# Mutating a nanobody against a bacterial nucleotidyltransferase domain protein

The target is a bacterial protein containing a nucleotidyltransferase domain. The site spans a helical face, with hydrophobic side chains and glutamates, and neighboring strands bearing both charged and nonpolar residues.

Target sequence: MASQFGLDASVIHRIRETLAGFPEIRRAVLYGSRAKGDFRPGSDIDLTLDTEGDTSLGFLYRVMEAIEELDLIYSFDISLFAHIENENLIEHIERVGVAFYHAETFAAEQAEKGRRLIYSEQSYQSEA

Starting nanobody: EVQLVESGGGLVQAGGSLRLSCVASGINIGDSLMAWYRQPPGNERDWVATIFGTSIHYADSVKGRFTVSRDNAKNTLYLQMNSLEPEDTATYYCWDLFNRIWGQGTLVTVSS

All structures and outcomes here come from computation, so real binding may differ. Residues are numbered sequentially along each chain, without an antibody numbering scheme. Each mutant is made from, and compared with, the incumbent: the best design so far.

## R100V

Problem: What happens when the nanobody's CDR3 residue Arg100 becomes a short, nonpolar valine?

Solution: R100V is expected to reduce affinity sharply. Arg100 hydrogen-bonds to the backbone of the target's Arg95, Val96 and Gly97, and without it the model cannot place the nanobody reliably. Valine's side chain has neither the reach nor the donor groups, which probably explains the result. The starting design remains the incumbent.

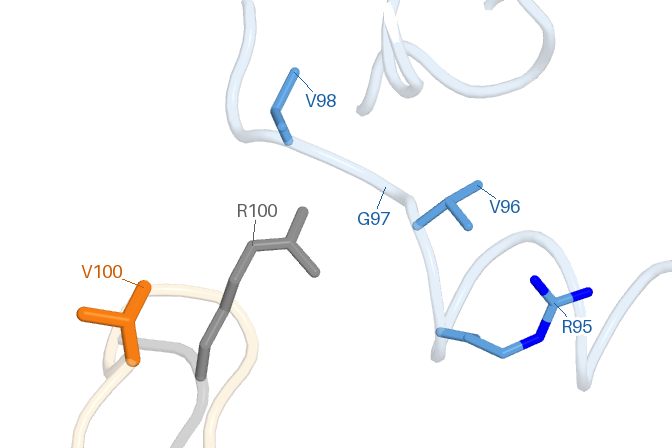
R100V beside target Arg95, Val96 and Gly97, with the old side chain gray, the new one orange and target residues blue. These views use one predicted model apiece and draw its polar contacts as dashes; a bond that most other predictions lack is treated as absent in the text.

## W95M

Problem: How does flexible methionine compare with Trp95 in CDR3?

Solution: W95M is a large predicted loss and is dropped. Trp95 hydrogen-bonds to the backbone of target Glu94, while the mutant has no dependable docking position. Methionine is hydrophobic too, but the ring's NH donor and rigid shape may both be missed.

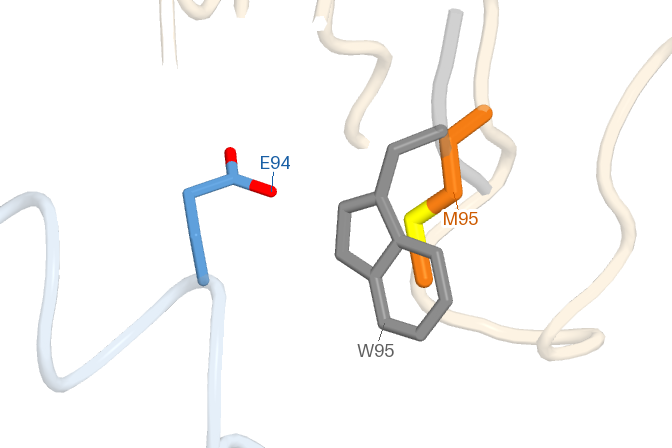
W95M beside target Glu94.

## L33I and F52Y

Problem: What follows from turning CDR1's Leu33 into isoleucine and CDR2's Phe52 into tyrosine?

Solution: The pair is much less likely to bind, by the model, and is discarded. Leu33 rests against target Glu94, and Phe52 nestles among target Arg27, Val29, Asp50 and Phe81. The mutant's placement is uncertain, and this comparison cannot separate the shifted branch from the added hydroxyl.

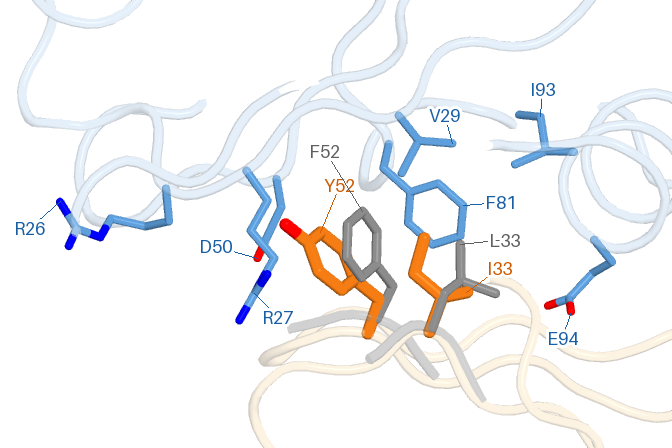
L33I and F52Y overlaid on the incumbent's pose, near target Arg27, Val29, Asp50, Phe81 and Glu94.

## D31G and F52Y

Problem: Suppose F52Y is paired instead with glycine in place of CDR1's Asp31. How does binding respond?

Solution: This mutant is predicted to diminish binding, so the incumbent stands. Gly31 keeps the backbone hydrogen bond to target Arg27 but gives up Asp31's salt bridge and packing there. Tyr52 touches the same four residues as phenylalanine, and the nanobody's Tyr37 gains a hydrogen bond and packing with target Glu94. Either mutation could carry the cost.

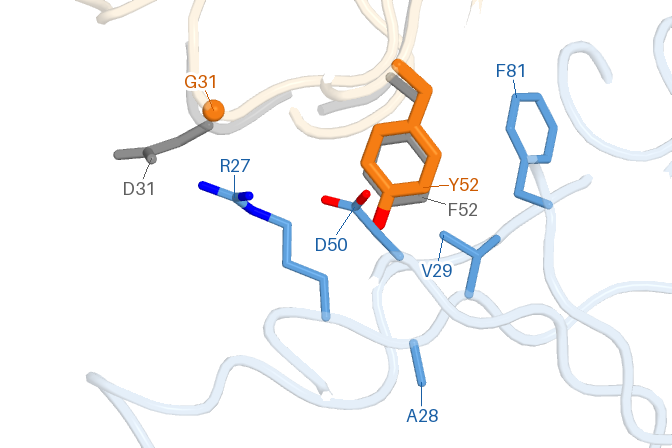
D31G and F52Y near target Arg27, Val29, Asp50 and Phe81.

## F52Y

Problem: What does tyrosine at nanobody position 52 do by itself?

Solution: F52Y alone brings a steep predicted loss and is set aside. Phenylalanine's fit against target Arg27, Val29, Asp50 and Phe81 gives way to an unresolved binding arrangement. The hydroxyl may be awkward to bury there, and could account for the L33I pair's result. The contacts do not explain why it is better tolerated alongside D31G.

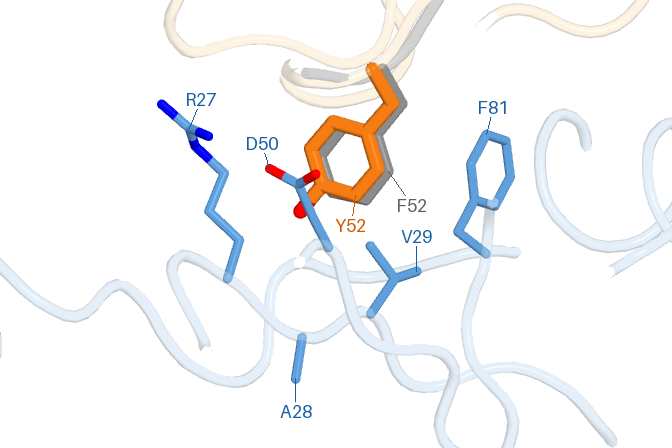
F52Y near target Arg27, Val29, Asp50 and Phe81.

## S55D

Problem: What is the effect of a negative charge replacing Ser55 in CDR2?

Solution: By the model, S55D is far less likely to bind, and it is not kept. Ser55 lies against target Phe81 and Ala82, whereas the aspartate mutant cannot be docked with confidence. A carboxylate would plausibly shed water against these nonpolar groups with no positive partner to compensate.

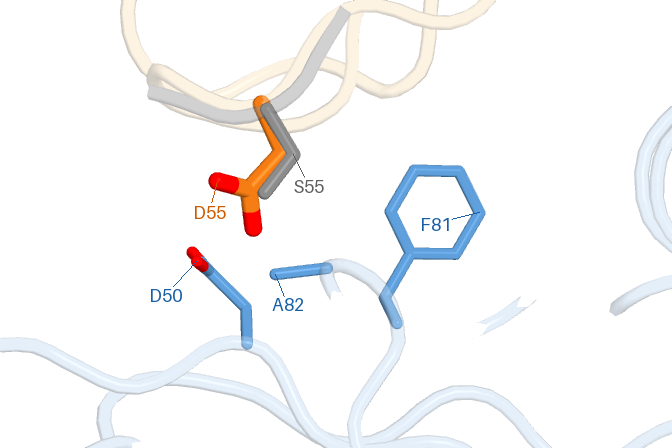
S55D overlaid on the incumbent's pose, near target Asp50, Phe81 and Ala82.

## L33R

Problem: How does the nanobody fare with a positively charged arginine for Leu33 in CDR1?

Solution: L33R is expected to reduce affinity greatly, leaving the incumbent unchanged. Leu33 touches target Glu94, which might suggest a salt bridge, yet no credible complex emerges. A bulky charged group may suit the nearby hydrophobic surface poorly.

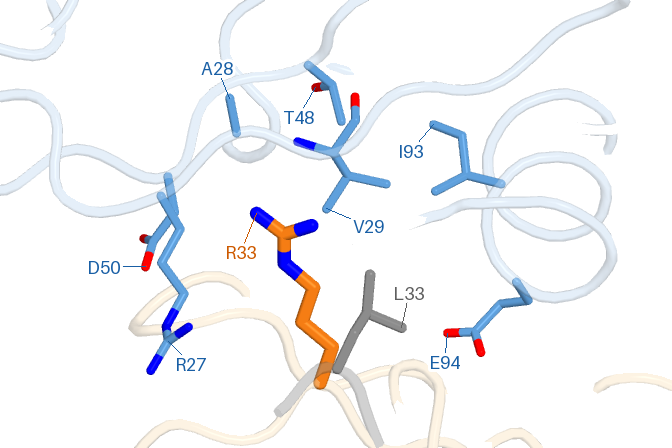
L33R overlaid on the incumbent's pose, near target Arg27, Val29, Ile93 and Glu94.

## H57I

Problem: What comes of exchanging CDR2's polar His57 for isoleucine?

Solution: H57I is expected to enhance affinity and becomes the incumbent. Histidine's hydrogen bonds to the backbone of target Phe81 and Ile84 disappear, but isoleucine retains the packing against Phe81 and Ile90. The nanobody's Leu33 now also reaches Phe81, and its Tyr37 hydrogen-bonds to target Glu94. A hydrophobic fit and these adjustments seem to outweigh the lost bonds.

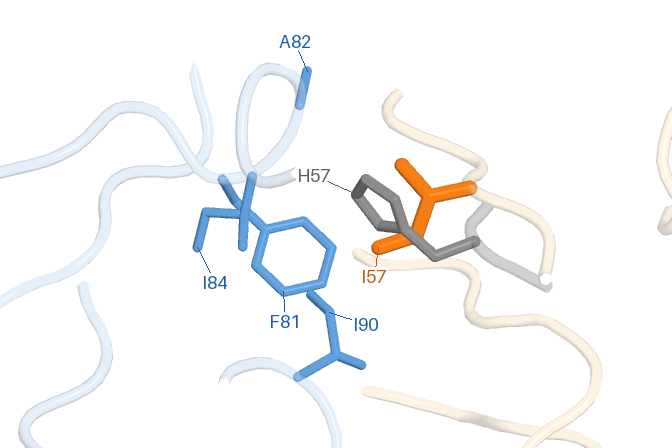
H57I among target Phe81, Ala82, Ile84 and Ile90.

## D31Y and G53E

Problem: What if CDR1's Asp31 becomes tyrosine while CDR2's Gly53 becomes glutamate?

Solution: The combination is predicted to diminish binding severely and is rejected. In the incumbent, Asp31 forms a salt bridge with target Arg27, and Gly53 only grazes target Arg27 and Asp50. The mutant yields no trustworthy pose. Removing the bridge or bringing a negative charge near Asp50 could each contribute.

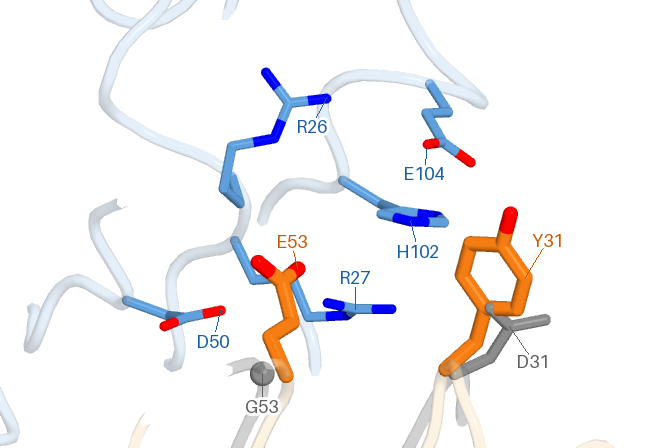
D31Y and G53E overlaid on the incumbent's pose, near target Arg26, Arg27 and Asp50.

## L33M and S55A

Problem: What results from methionine at CDR1 position 33 together with alanine at CDR2 position 55?

Solution: This is a predicted gain, and both mutations join H57I in the incumbent. Leu33 touched target Phe81 and Glu94, while Met33 touches Phe81 and Ile93. Ser55 had come to touch only target Ala82, and Ala55 adds Phe81. Elsewhere, the nanobody's Trp95 gains a hydrogen bond to Glu94 as Tyr37 loses one, and Phe98 meets target Arg27. Better nonpolar contact around Phe81 is a plausible cause, though neither mutation is isolated.

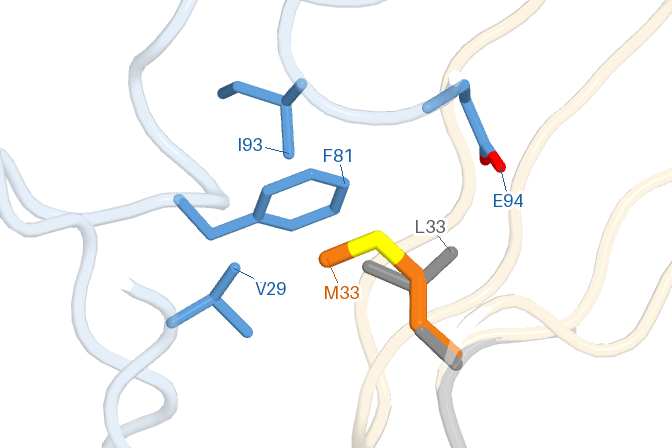
L33M near target Val29, Phe81, Ile93 and Glu94.

## G53Y and A55T

Problem: How does CDR2 respond when Gly53 becomes tyrosine and Ala55 becomes threonine?

Solution: A large predicted loss follows, so the incumbent holds. Gly53 merely brushes target Asp50, and Ala55 sits against target Phe81 and Ala82. With both enlarged, the model finds no convincing placement. Crowding at either position is conceivable.

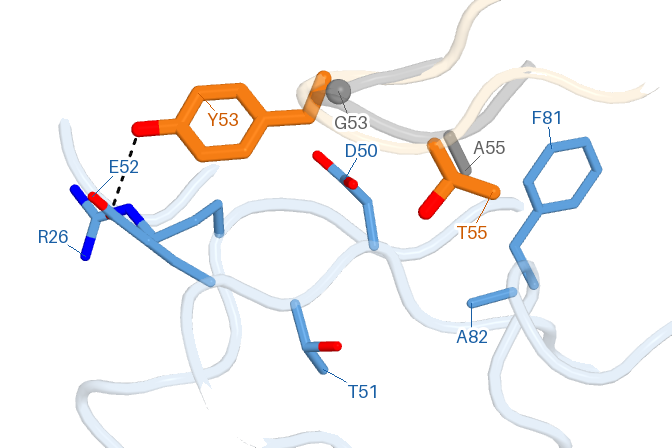
G53Y and A55T near target Arg26, Asp50, Phe81 and Ala82.

## G53Y and I57H

Problem: And if G53Y comes with a return to histidine at CDR2 position 57?

Solution: This mutant is predicted to boost binding and takes over as incumbent. Where glycine hardly reached target Asp50, Tyr53 lies against Arg26, Arg27 and Asp50. His57 preserves isoleucine's contacts with target Phe81, Ile84 and Ile90, and adds a hydrogen bond to Phe81's backbone. The nanobody's Met33 gains packing on target Glu94 and Trp95 bonds to its backbone, although Asp31 loses its salt bridge.

Since isoleucine was preferred earlier, the new aromatic surface is a tempting explanation, but the two mutations share the credit. Tyr53 evidently can fit, which casts suspicion on Thr55 in the previous mutant.

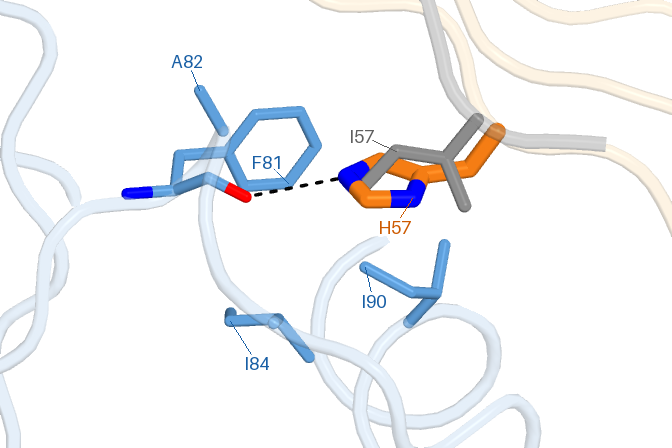
I57H among target Phe81, Ala82, Ile84 and Ile90.

## T50A and Y53P

Problem: What happens with alanine for Thr50 and proline for Tyr53, both in CDR2?

Solution: Together they are expected to reduce affinity substantially, and neither is kept. Ala50 still touches target Glu94 but lacks threonine's hydrogen bond to it and its contact with target Phe81. Pro53 trades tyrosine's broad contact for a faint one with target Asp50. The nanobody's Met33 shifts from Phe81, Ile93 and Glu94 to target Arg27 and Val29. Asp31 regains its salt bridge with Arg27, apparently too little compensation.

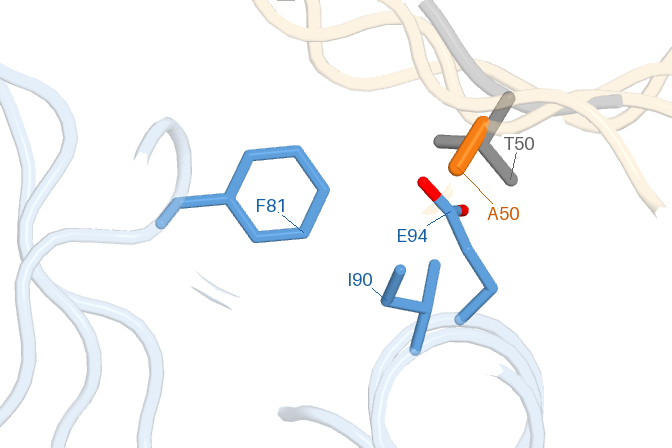
T50A near target Phe81, Ile90 and Glu94.

## T50Y

Problem: How does tyrosine, another hydroxyl bearer, compare with Thr50 in CDR2?

Solution: The model makes T50Y much less likely to bind, and the incumbent stays. Thr50 fits against target Phe81 and hydrogen-bonds to target Glu94, but the mutant's position cannot be settled. The ring probably needs too much room and carries its hydroxyl too far out.

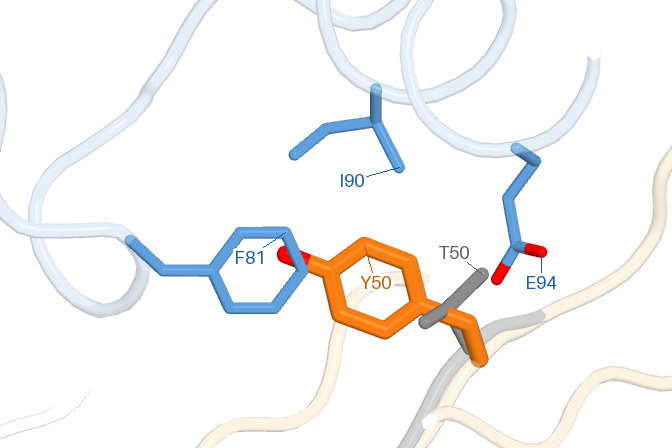
T50Y overlaid on the incumbent's pose, near target Phe81, Ile90 and Glu94.

## F52I and Y53S

Problem: What follows when CDR2's neighboring rings, Phe52 and Tyr53, become isoleucine and serine?

Solution: The result is a predicted loss, and the rings are retained. Ile52 keeps target Asp50 and Phe81 but loses Arg27 and Val29. Ser53 replaces tyrosine's packing with hydrogen bonds to target Arg26 and Asp50. The nanobody's Asp31 forms a salt bridge with Arg26 but nears target Glu104, a like charge, while Met33 and His57 lose some packing. The new polar contacts seem not to repay the lost surface.

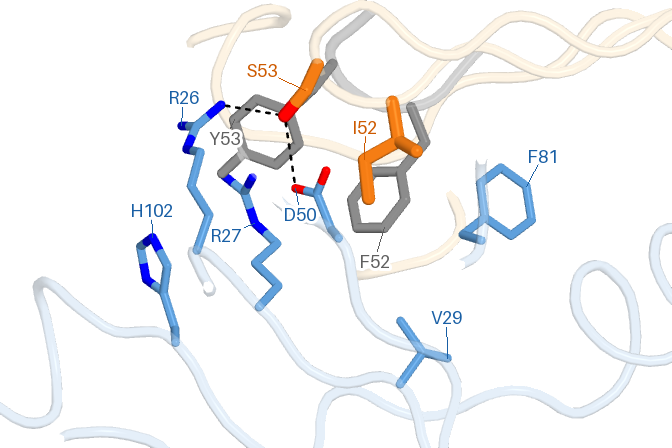
F52I and Y53S near target Arg26, Arg27, Val29, Asp50 and Phe81.

## L97I and F98W

Problem: What do isoleucine for Leu97 and tryptophan for Phe98 do in CDR3?

Solution: They are predicted to diminish binding markedly and are not adopted. Leu97 contacts target Glu94 and Gly97, and Phe98 contacts target Arg27, Val29 and Ala99. The mutant has no reliable bound arrangement. Both replacements are hydrophobic, so shape is a likely issue, though either could be responsible.

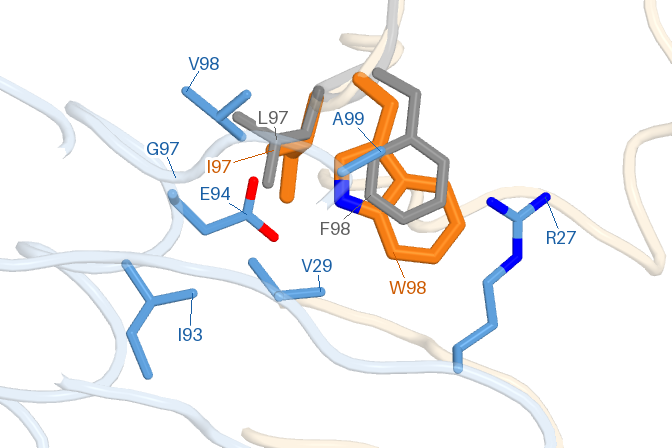
L97I and F98W overlaid on the incumbent's pose, near target Arg27, Val29, Glu94, Gly97 and Ala99.

## The resulting design

The best design carries L33M, G53Y and S55A, with His57 restored. Its interface is modelled with confidence, and it is far more likely to bind than the start, by the model.

Final nanobody: EVQLVESGGGLVQAGGSLRLSCVASGINIGDSMMAWYRQPPGNERDWVATIFYTAIHYADSVKGRFTVSRDNAKNTLYLQMNSLEPEDTATYYCWDLFNRIWGQGTLVTVSS

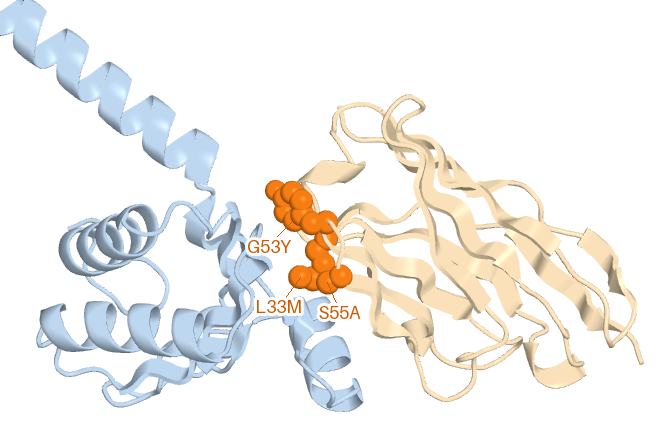
The final complex, with the target pale blue, the nanobody pale orange and side chains differing from the start as orange spheres.

## What this target wants

The predictions favor close packing around target Phe81, using a flexible, nonpolar Met33, a small Ala55 and either histidine or isoleucine at nanobody position 57. Against the target's strands, they favor the rings of Phe52, Tyr53 and Phe98.

The preferred polar contacts come from the nanobody's compact Thr50 and its Trp95, both bonding to target Glu94, and from Arg100, which reaches the backbone of target Arg95 and Gly97. Framework Trp47 covers target Glu87, Ile90 and Glu91, though no mutant tests it. The best design does without Asp31's salt bridge.

In the nanobody, the predictions argue against arginine at 33, aspartate at 55, tyrosine at 50 or 52, and replacing the donors at 95 and 100 with nonpolar side chains. Even conservative swaps deserve caution, since this site appears sensitive to shape as well as chemistry.